Designing an antibody Fv against a HicA family toxin

We start with an antibody Fv, made of heavy (HC) and light (LC) variable domains, set against a bacterial HicA family toxin from a type II toxin-antitoxin system. All structures and outcomes here are computed, and none has been tested by experiment. Numbering runs sequentially along each chain.

Target sequence: MNTERLLRKIKQGNVNNVALADLHRLLVGLGFDLARVRGSHHVYSHLECREIVNVQEVGGQAKPYQVRQIAHLIDRYNLELEA

Starting design: VH: EVQLQESGPSLVKPSQTLSLTCSVTGDTRGVLAWSWIRKFPGNKLEYMGYIDYLDLIIYHPSLKSRISITRDTSKNQYYLQLNSVTTEDTATYYCASDQGVVWGAGTTVTVSS VL: DIVLTQSPATLSVTPGDSVSLSCRASQSVKGRLHWYQQKSHESPRLLIKYASELESGIPSRFSGSGSGTDFTLSINSVETEDFGMYFCQQSYRLHQTFGGGTKLEIK

This is the structural model for those sequences.
């Protein structure tokens, strides 16, 4: 899915059926760094965010509650895609 | 510790495709991204692009029409292809891991008739 | 593209001097600015990441500071092994860029 389309989708509260690869592209585009991977857990950090973001992969998809947490962080910190 | 080594031709003719391999050995656990960087005569560095653990690929915009970065995880090898080379592509080419934490030794490529 | 301007282009010093190298970005890179050293016939070596974080194994005489558009690499008491090229690099934009470099040479 296109990164801009995914961003709109999750900000509208539509957090189901998000492929890990698509979410990873979105997070990197928002300035997150993938700091480490432990099993299915992908840990991201962002210089402007206090929170550490964990994304667990299940069947190639991200868990909806973690996508919802990400959507809240995007709004809270006013994160924007890099031009 | 991880080690990187570039390999490929040292001389390429104009209009041909430059193909390089980055071979990665040692403890590769925790390595999440691999980059290609080149240094031109005159000590100018250019970040060409990268590929990461989840196959996100980012290219420098000036190279986007000519560059390809791929990998073979079973061999721990990372590949650079640069099409339609000119003498301006003469440089030392490096691969690096984890956004520059570990670098290969570099390989010098001359583009000349 | 974000242009990184390094100054001075060349800095001539005597071992034992303390020095500062400047990197100025054409637009804010926040804290995503990194410093490399490259000696003759060697690959680049990461010194400082995220403006001020000293990379493991780098001597403590190296330090970095700054944010936004203005960044400084400082070397307290230059040693003979420190002569060479120094580059800044930004990773704020997906299309990463390097500065033009500063040559640190013996006076």
């Amino acid at each position: 899915m296109n990164t801009e389309r995914l961003l709109r989708k999750i900000k509208q509260g539509n957090v189901n059926n998000v492929a890990l690869a698509d979410l990873h592209r979105l997070l990197v585009g928002l300035g997150f760094d993938l700091a480490r991977v432990r099993g299915s857990h992908h840990v991201y950090s962002h210089l402007e965010c206090r929170e550490i973001v964990n994304v667990q992969e299940v069947g190639g998809q991200a868990k909806p509650y973690q996508v919802r947490q990400i959507a809240h962080l995007i709004d809270r910190y006013n994160l924007e895609l890099e031009a | 510790e991880v080690q990187l080594q570039e390999s490929g031709p040292s001389l390429v003719k104009p209009s041909q495709t430059l193909s390089l391999t980055c071979s990665v050995t040692g403890d590769t656990r925790g390595v999440l991204a691999w980059s290609w960087i080149r240094k031109f005569p005159g000590n100018k560095l250019e970040y060409m692009g990268y590929i990461d653990y989840l196959d996100l690929i980012i290219y420098h915009p000036s190279l986007k029409s000519r560059i390809s970065i791929t990998r073979d995880t079973s061999k721990n090898q990372y590949y650079l292809q640069l099409n339609s080379v000119t003498t301006e592509d003469t440089a030392t080419y490096y691969c690096a891991s984890d956004q520059g934490v570990v670098w290969g030794a570099g390989t010098t490529v001359t583009v000349s008739s | 593209d974000i242009v990184l301007t390094q100054s001075p282009a060349t800095l001539s010093v005597t071992p034992g001097d303390s020095v500062s190298l400047s990197c100025r970005a054409s637009q804010s890179v926040k804290g995503r600015l990194h410093w490399y050293q490259q000696k003759s016939h060697e690959s680049p070596r990461l010194l400082i990441k995220y403006a001020s974080e000293l990379e493991s194994g780098i001597p403590s005489r190296f330090s970095g500071s700054g944010s936004g558009t203005d960044f400084t690499l400082s070397i307290n008491s230059v040693e003979t092994e420190d002569f060479g090229m120094y580059f800044c690099q930004q990773s704020y934009r997906l299309h990463q860029t390097f500065g033009g470099g500063t040559k640190l040479e013996i006076k």

The HC covers a target helix and a neighbouring strand. On the helix, HC Asp52 hydrogen-bonds to His24, HC Leu54 rests against Leu20 and His24, and HC Leu56 lies across His24, Arg25 and Val28. On the strand, HC Leu32 meets Leu34, Arg36 and Val37, and HC Tyr53 also touches Val37.

The LC makes more polar contacts. LC Lys30 forms a salt bridge with target Glu48. LC Arg32 forms another with Asp33 and hydrogen-bonds to the backbone of target Gly31. LC Tyr50 hydrogen-bonds to Asp33 and leans on Leu47, while LC Leu94 touches Val28 and Glu82, making a backbone hydrogen bond to the latter. This design is our first running best.

If the binder carried HC L54G, would its predicted binding get stronger? No, it would weaken sharply. Leu54 covers target Leu20 and His24, and glycine has no side chain to offer them. No reliable binding pose emerges, which suggests that this nonpolar contact is an anchor.

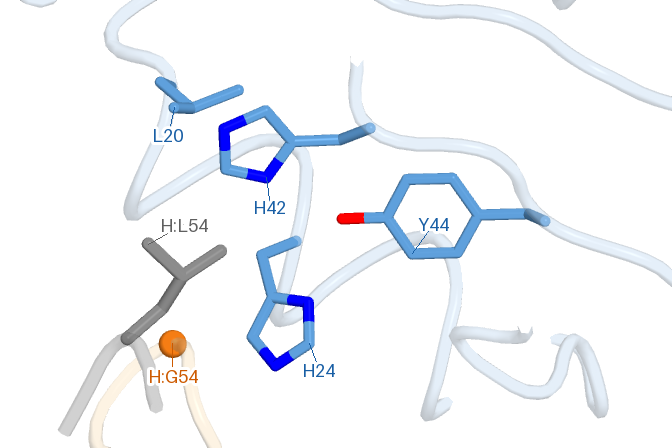
HC L54G near target Leu20, His24, His42 and Tyr44, with the old side chain gray, the new residue orange and the target's residues blue. Only one of the repeated predictions is pictured each time, with dashes for its possible hydrogen bonds; the discussion ignores those that don't recur across predictions.

Does HC L54K, together with LC G31N, R32W and Y50L, favour binding or disfavour it? The prediction strongly disfavours it, and the pose is uncertain. Lysine brings a charge to the position facing target Leu20, while tryptophan and leucine cannot reproduce the salt bridge and hydrogen bond to Asp33. LC Gly31 only grazes Leu47. We cannot assign the blame to any one mutation.

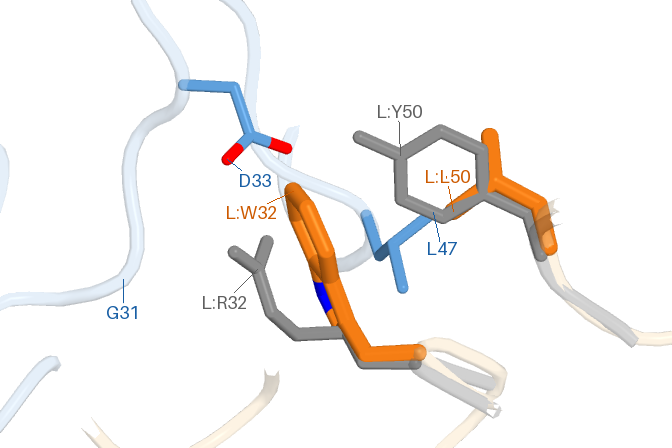
LC R32W and Y50L, laid onto the earlier pose, with target Gly31, Asp33 and Leu47.

Can you tell me whether binding gets worse or better with HC D52F plus LC K30R, R93F and L94M? Much worse, the prediction says, again without a dependable pose. Phenylalanine cannot make Asp52's hydrogen bond to target His24, so it is a plausible culprit. But the LC residues facing Glu48, Val28 and Glu82 change too, including Arg93, which only brushes Glu82 and Ala83.

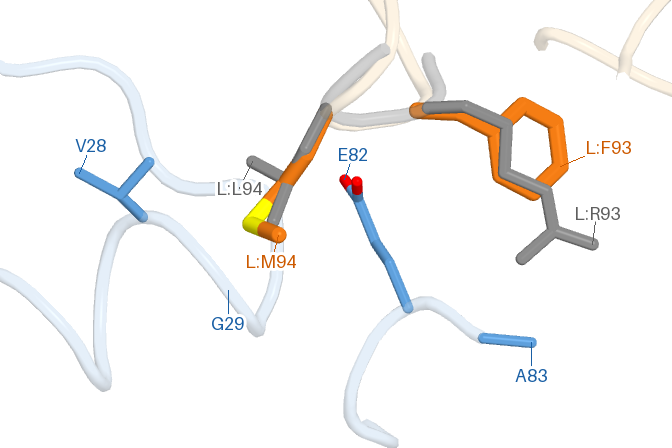
LC L94M and R93F, laid onto the earlier pose, with target Val28, Gly29, Glu82 and Ala83.

Do HC L32Y and D52S, with LC Y92Q and R93F, tend to improve or spoil binding? They are predicted to spoil it badly, and the complex cannot be placed with confidence. Tyrosine may be too bulky for Leu32's place on the target strand, and serine may be too short to reach His24. The two LC positions have only faint contact around Glu82. These remain guesses.

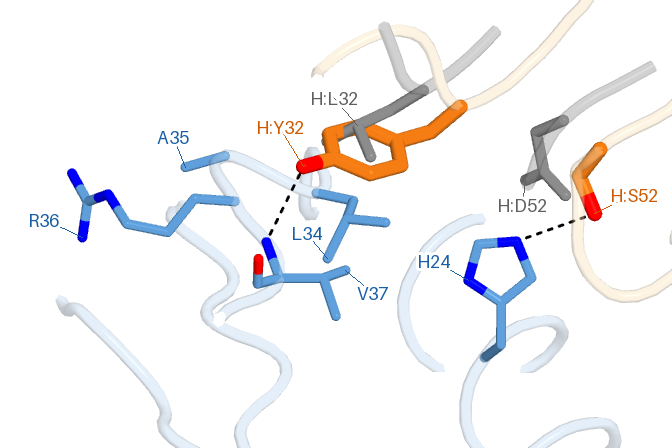
HC L32Y and D52S with target His24, Leu34, Ala35, Arg36 and Val37.

Would HC T28V, A33R and Y53L together strengthen binding? Yes, they are predicted to. Leu53 touches target Leu34 as well as Val37, the tyrosine's partner, and HC Leu32 picks up Ala35. HC positions 28 and 33 make no lasting contact before or after. Extra nonpolar packing on the strand may help, though no mutation is tested alone. All three enter the running best.

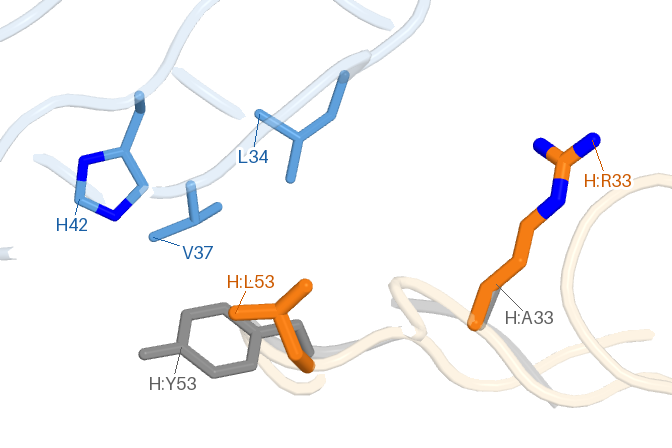
HC Y53L and A33R with target Leu34, Val37 and His42.

Does LC G31Y favour binding or disfavour it? Neither, it seems from the prediction. The glycine just grazes target Leu47, and the tyrosine finds no stable partner. LC Tyr92 gains a hydrogen bond to Glu48, with no evident benefit. The running best keeps its glycine.

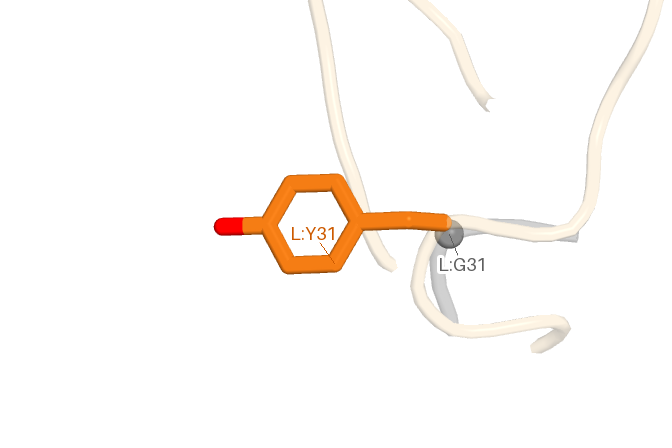
LC G31Y, with the old binder laid onto the new pose and no target residue near enough to draw.

Is binding worse or better with HC D98N? Better, most likely, according to the prediction. The mutation removes a negative charge from the third HC loop while keeping nearly the same shape. Neither residue holds a contact with the target, so the contacts do not explain the gain. Asn98 joins the running best.

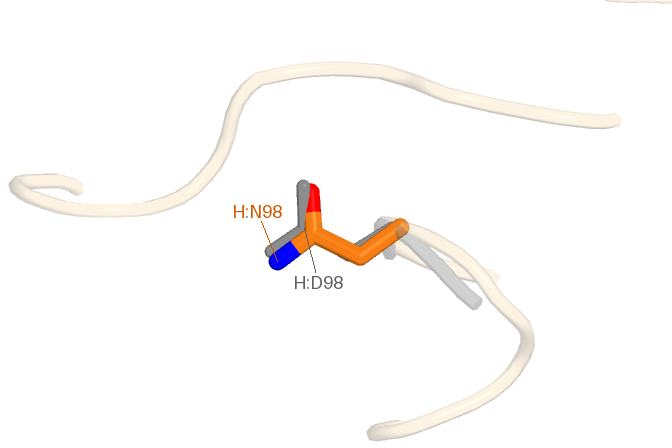
HC D98N, with no target residue near enough to draw.

What about HC L53Y and D55N with LC E53T and Y92F: do they improve binding or spoil it? They are predicted to improve it. The restored HC Tyr53 keeps target Val37 and gives up Leu34, while HC Leu32 regains Arg36 and Val37, and HC Leu54 regains Leu20. HC D55N and LC E53T remove negative charges at positions without lasting target contact, and LC Phe92 skims Glu82 as the tyrosine did. Better seating of the two leucines may be the reason, but no single mutation can take the credit. All four are carried forward.

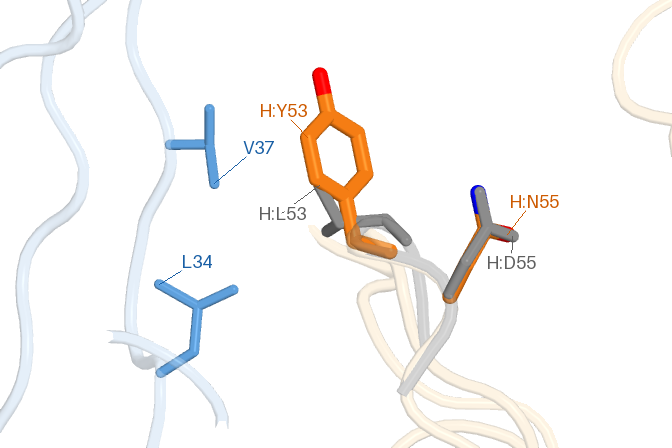
HC L53Y and D55N with target Leu34 and Val37.

If the binder carried HC L32I, would its predicted binding get stronger? No, it would weaken instead. Leucine spans target Leu34, Ala35, Arg36 and Val37, whereas isoleucine keeps only Leu34 and Ala35. The two are equal in size, but isoleucine branches nearer the backbone, so shape appears to matter here.

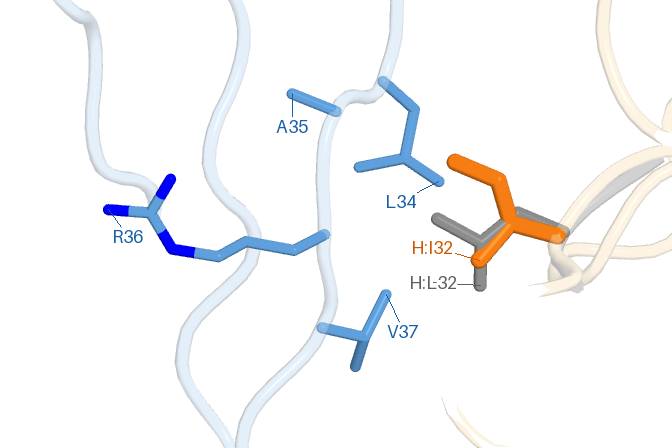
HC L32I with target Leu34, Ala35, Arg36 and Val37.

Does HC L54N favour binding or disfavour it? It strongly disfavours predicted binding. In the running best, Leu54 sits against target Leu20, His24 and His42. Asparagine hydrogen-bonds to both histidines, and HC Tyr53 now touches His42, but the Leu20 contact disappears and LC Arg93 and Leu94 stop packing against Glu82. The new hydrogen bonds apparently cannot repay the lost nonpolar contact.

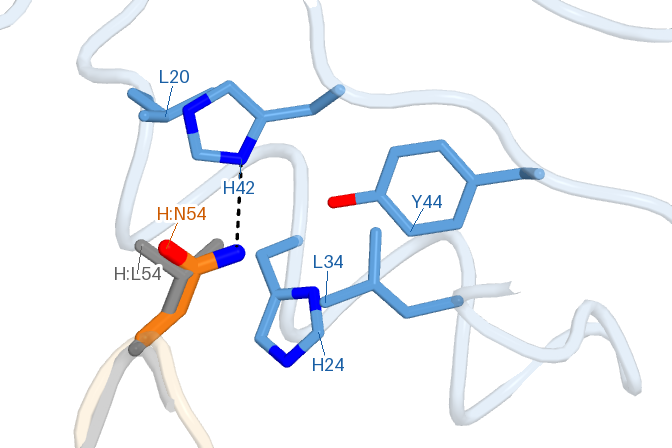
HC L54N with target Leu20, His24, Leu34, His42 and Tyr44.

Can you tell me whether binding gets worse or better with HC V28T, L32V and L54F? Worse, the prediction says. Phe54 keeps the leucine's partners and adds target Leu34, but the shorter Val32 holds only Leu34, losing Ala35, Arg36 and Val37. HC position 28 stays out of contact. The loss along the strand echoes L32I and could explain the result, leaving phenylalanine's own effect unsettled.

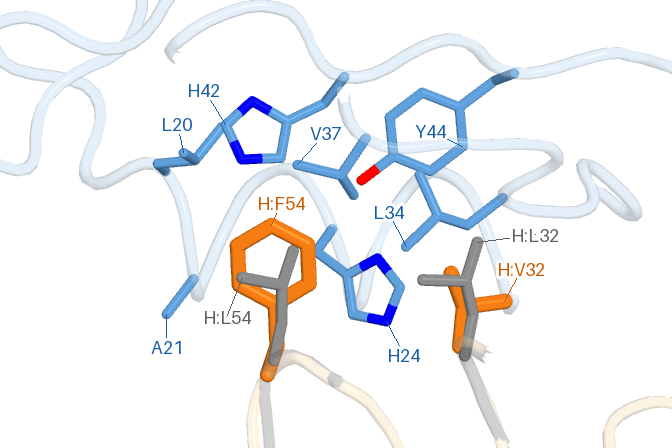
HC L54F and L32V with target Leu20, Ala21, His24, Leu34, Val37, His42 and Tyr44.

Does LC K30D tend to improve or spoil binding? In the prediction it tends to spoil it. Aspartate still touches target Glu48, but the lysine's salt bridge gives way to two negative charges close together. Trading attraction for repulsion is the likely cost.

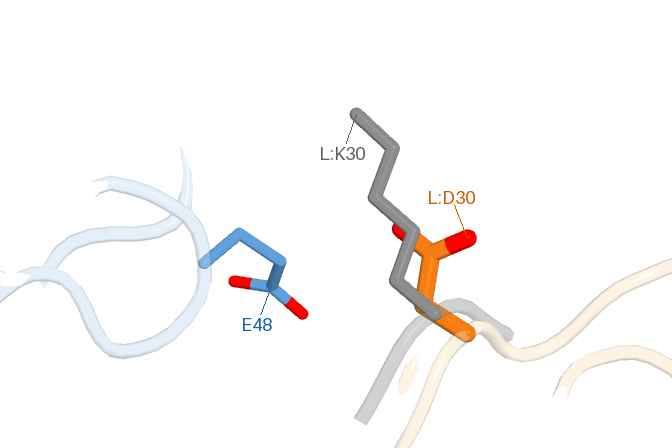
LC K30D with target Glu48.

Would binding get stronger with HC L56S plus LC G31I, Y50F and L94M? No, it is expected to become far weaker. Serine loses target Val28 and hardly reaches His24 and Arg25. Phe50 keeps Leu47 but lacks the hydroxyl that bonded to Asp33. Meanwhile LC Ile31 settles against Leu47, and Met94 reaches Val28 while keeping the backbone bond to Glu82. The losses presumably outweigh these gains, though we cannot separate them.

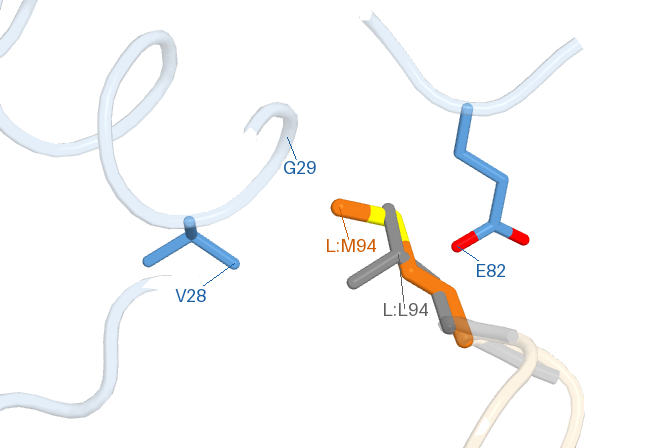
LC L94M with target Val28, Gly29 and Glu82.

Does HC L56M favour binding or disfavour it? Neither, as far as the prediction shows. Methionine covers target His24, Arg25 and Val28 just as leucine does, although LC Lys30 no longer packs against Glu48. This stretch of helix seems to accept either sizeable nonpolar side chain. The running best retains Leu56.

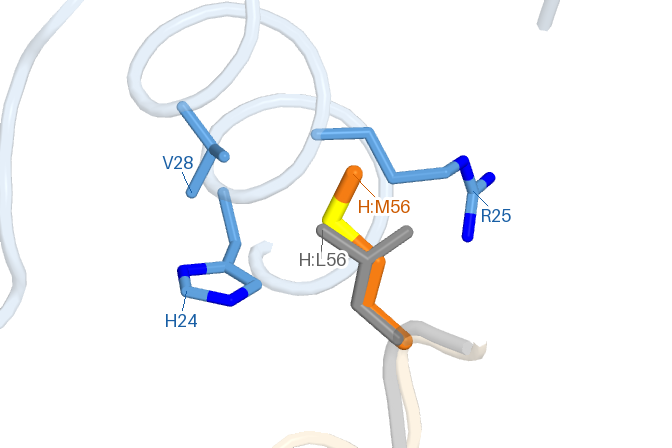
HC L56M with target His24, Arg25 and Val28.

Is binding worse or better with HC D52E? Far worse, by prediction. Glutamate keeps the charge and the hydrogen bond to target His24 but loses the packing against it. HC Leu32 also loses Ala35, HC Leu54 loses His42, and LC Arg93 leaves Glu82, which LC Phe92 now contacts. One extra methylene group may be enough to shift the whole fit.

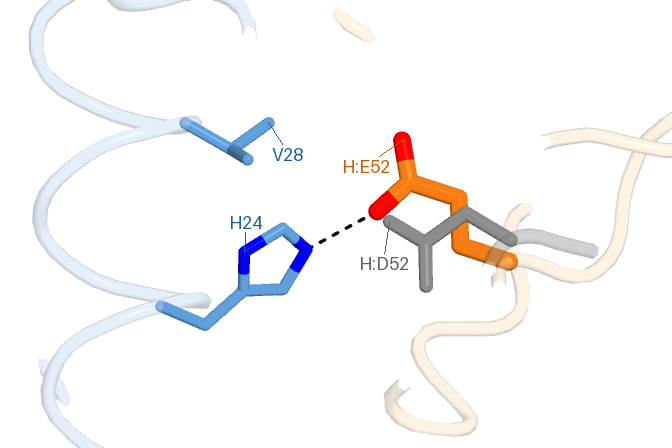
HC D52E with target His24 and Val28.

The best design overall is the one from the eighth trial, carrying HC T28V, A33R, D55N and D98N with LC E53T and Y92F. It is predicted to bind far better than the start, with a confidently modelled interface.

Final design: VH: EVQLQESGPSLVKPSQTLSLTCSVTGDVRGVLRWSWIRKFPGNKLEYMGYIDYLNLIIYHPSLKSRISITRDTSKNQYYLQLNSVTTEDTATYYCASNQGVVWGAGTTVTVSS VL: DIVLTQSPATLSVTPGDSVSLSCRASQSVKGRLHWYQQKSHESPRLLIKYASTLESGIPSRFSGSGSGTDFTLSINSVETEDFGMYFCQQSFRLHQTFGGGTKLEIK

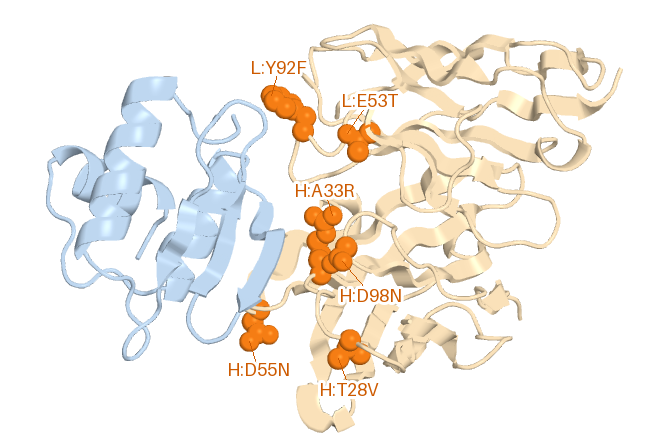
The whole final complex, with the target pale blue, the binder pale orange and the side chains that differ from the start as orange spheres.

So what does this target want? The predictions favour keeping the original contact residues and making changes around them. Most retained mutations make the binder less negative at positions without lasting target contact, although only D98N is tested alone and why it helps is unclear.

On the HC, they favour Leu32 along the target strand, the short acidic Asp52 at His24, and nonpolar Leu54 against Leu20, His24 and His42. Leucine or methionine suits position 56 over the helix, and the best design has Tyr53 beside Val37. On the LC, they favour a positive Lys30 opposite Glu48. Arg32 and Tyr50 at target Asp33, and Arg93 and Leu94 at Glu82, complete the interface, though they are only ever changed in groups.

The predictions argue against side chains branched near the backbone at HC 32, a longer acid at HC 52, glycine or a polar residue at HC 54, and a negative charge at LC 30. Shrinking HC 56 or removing the polar partners of Asp33 also looks risky, on the weaker evidence of combined mutations.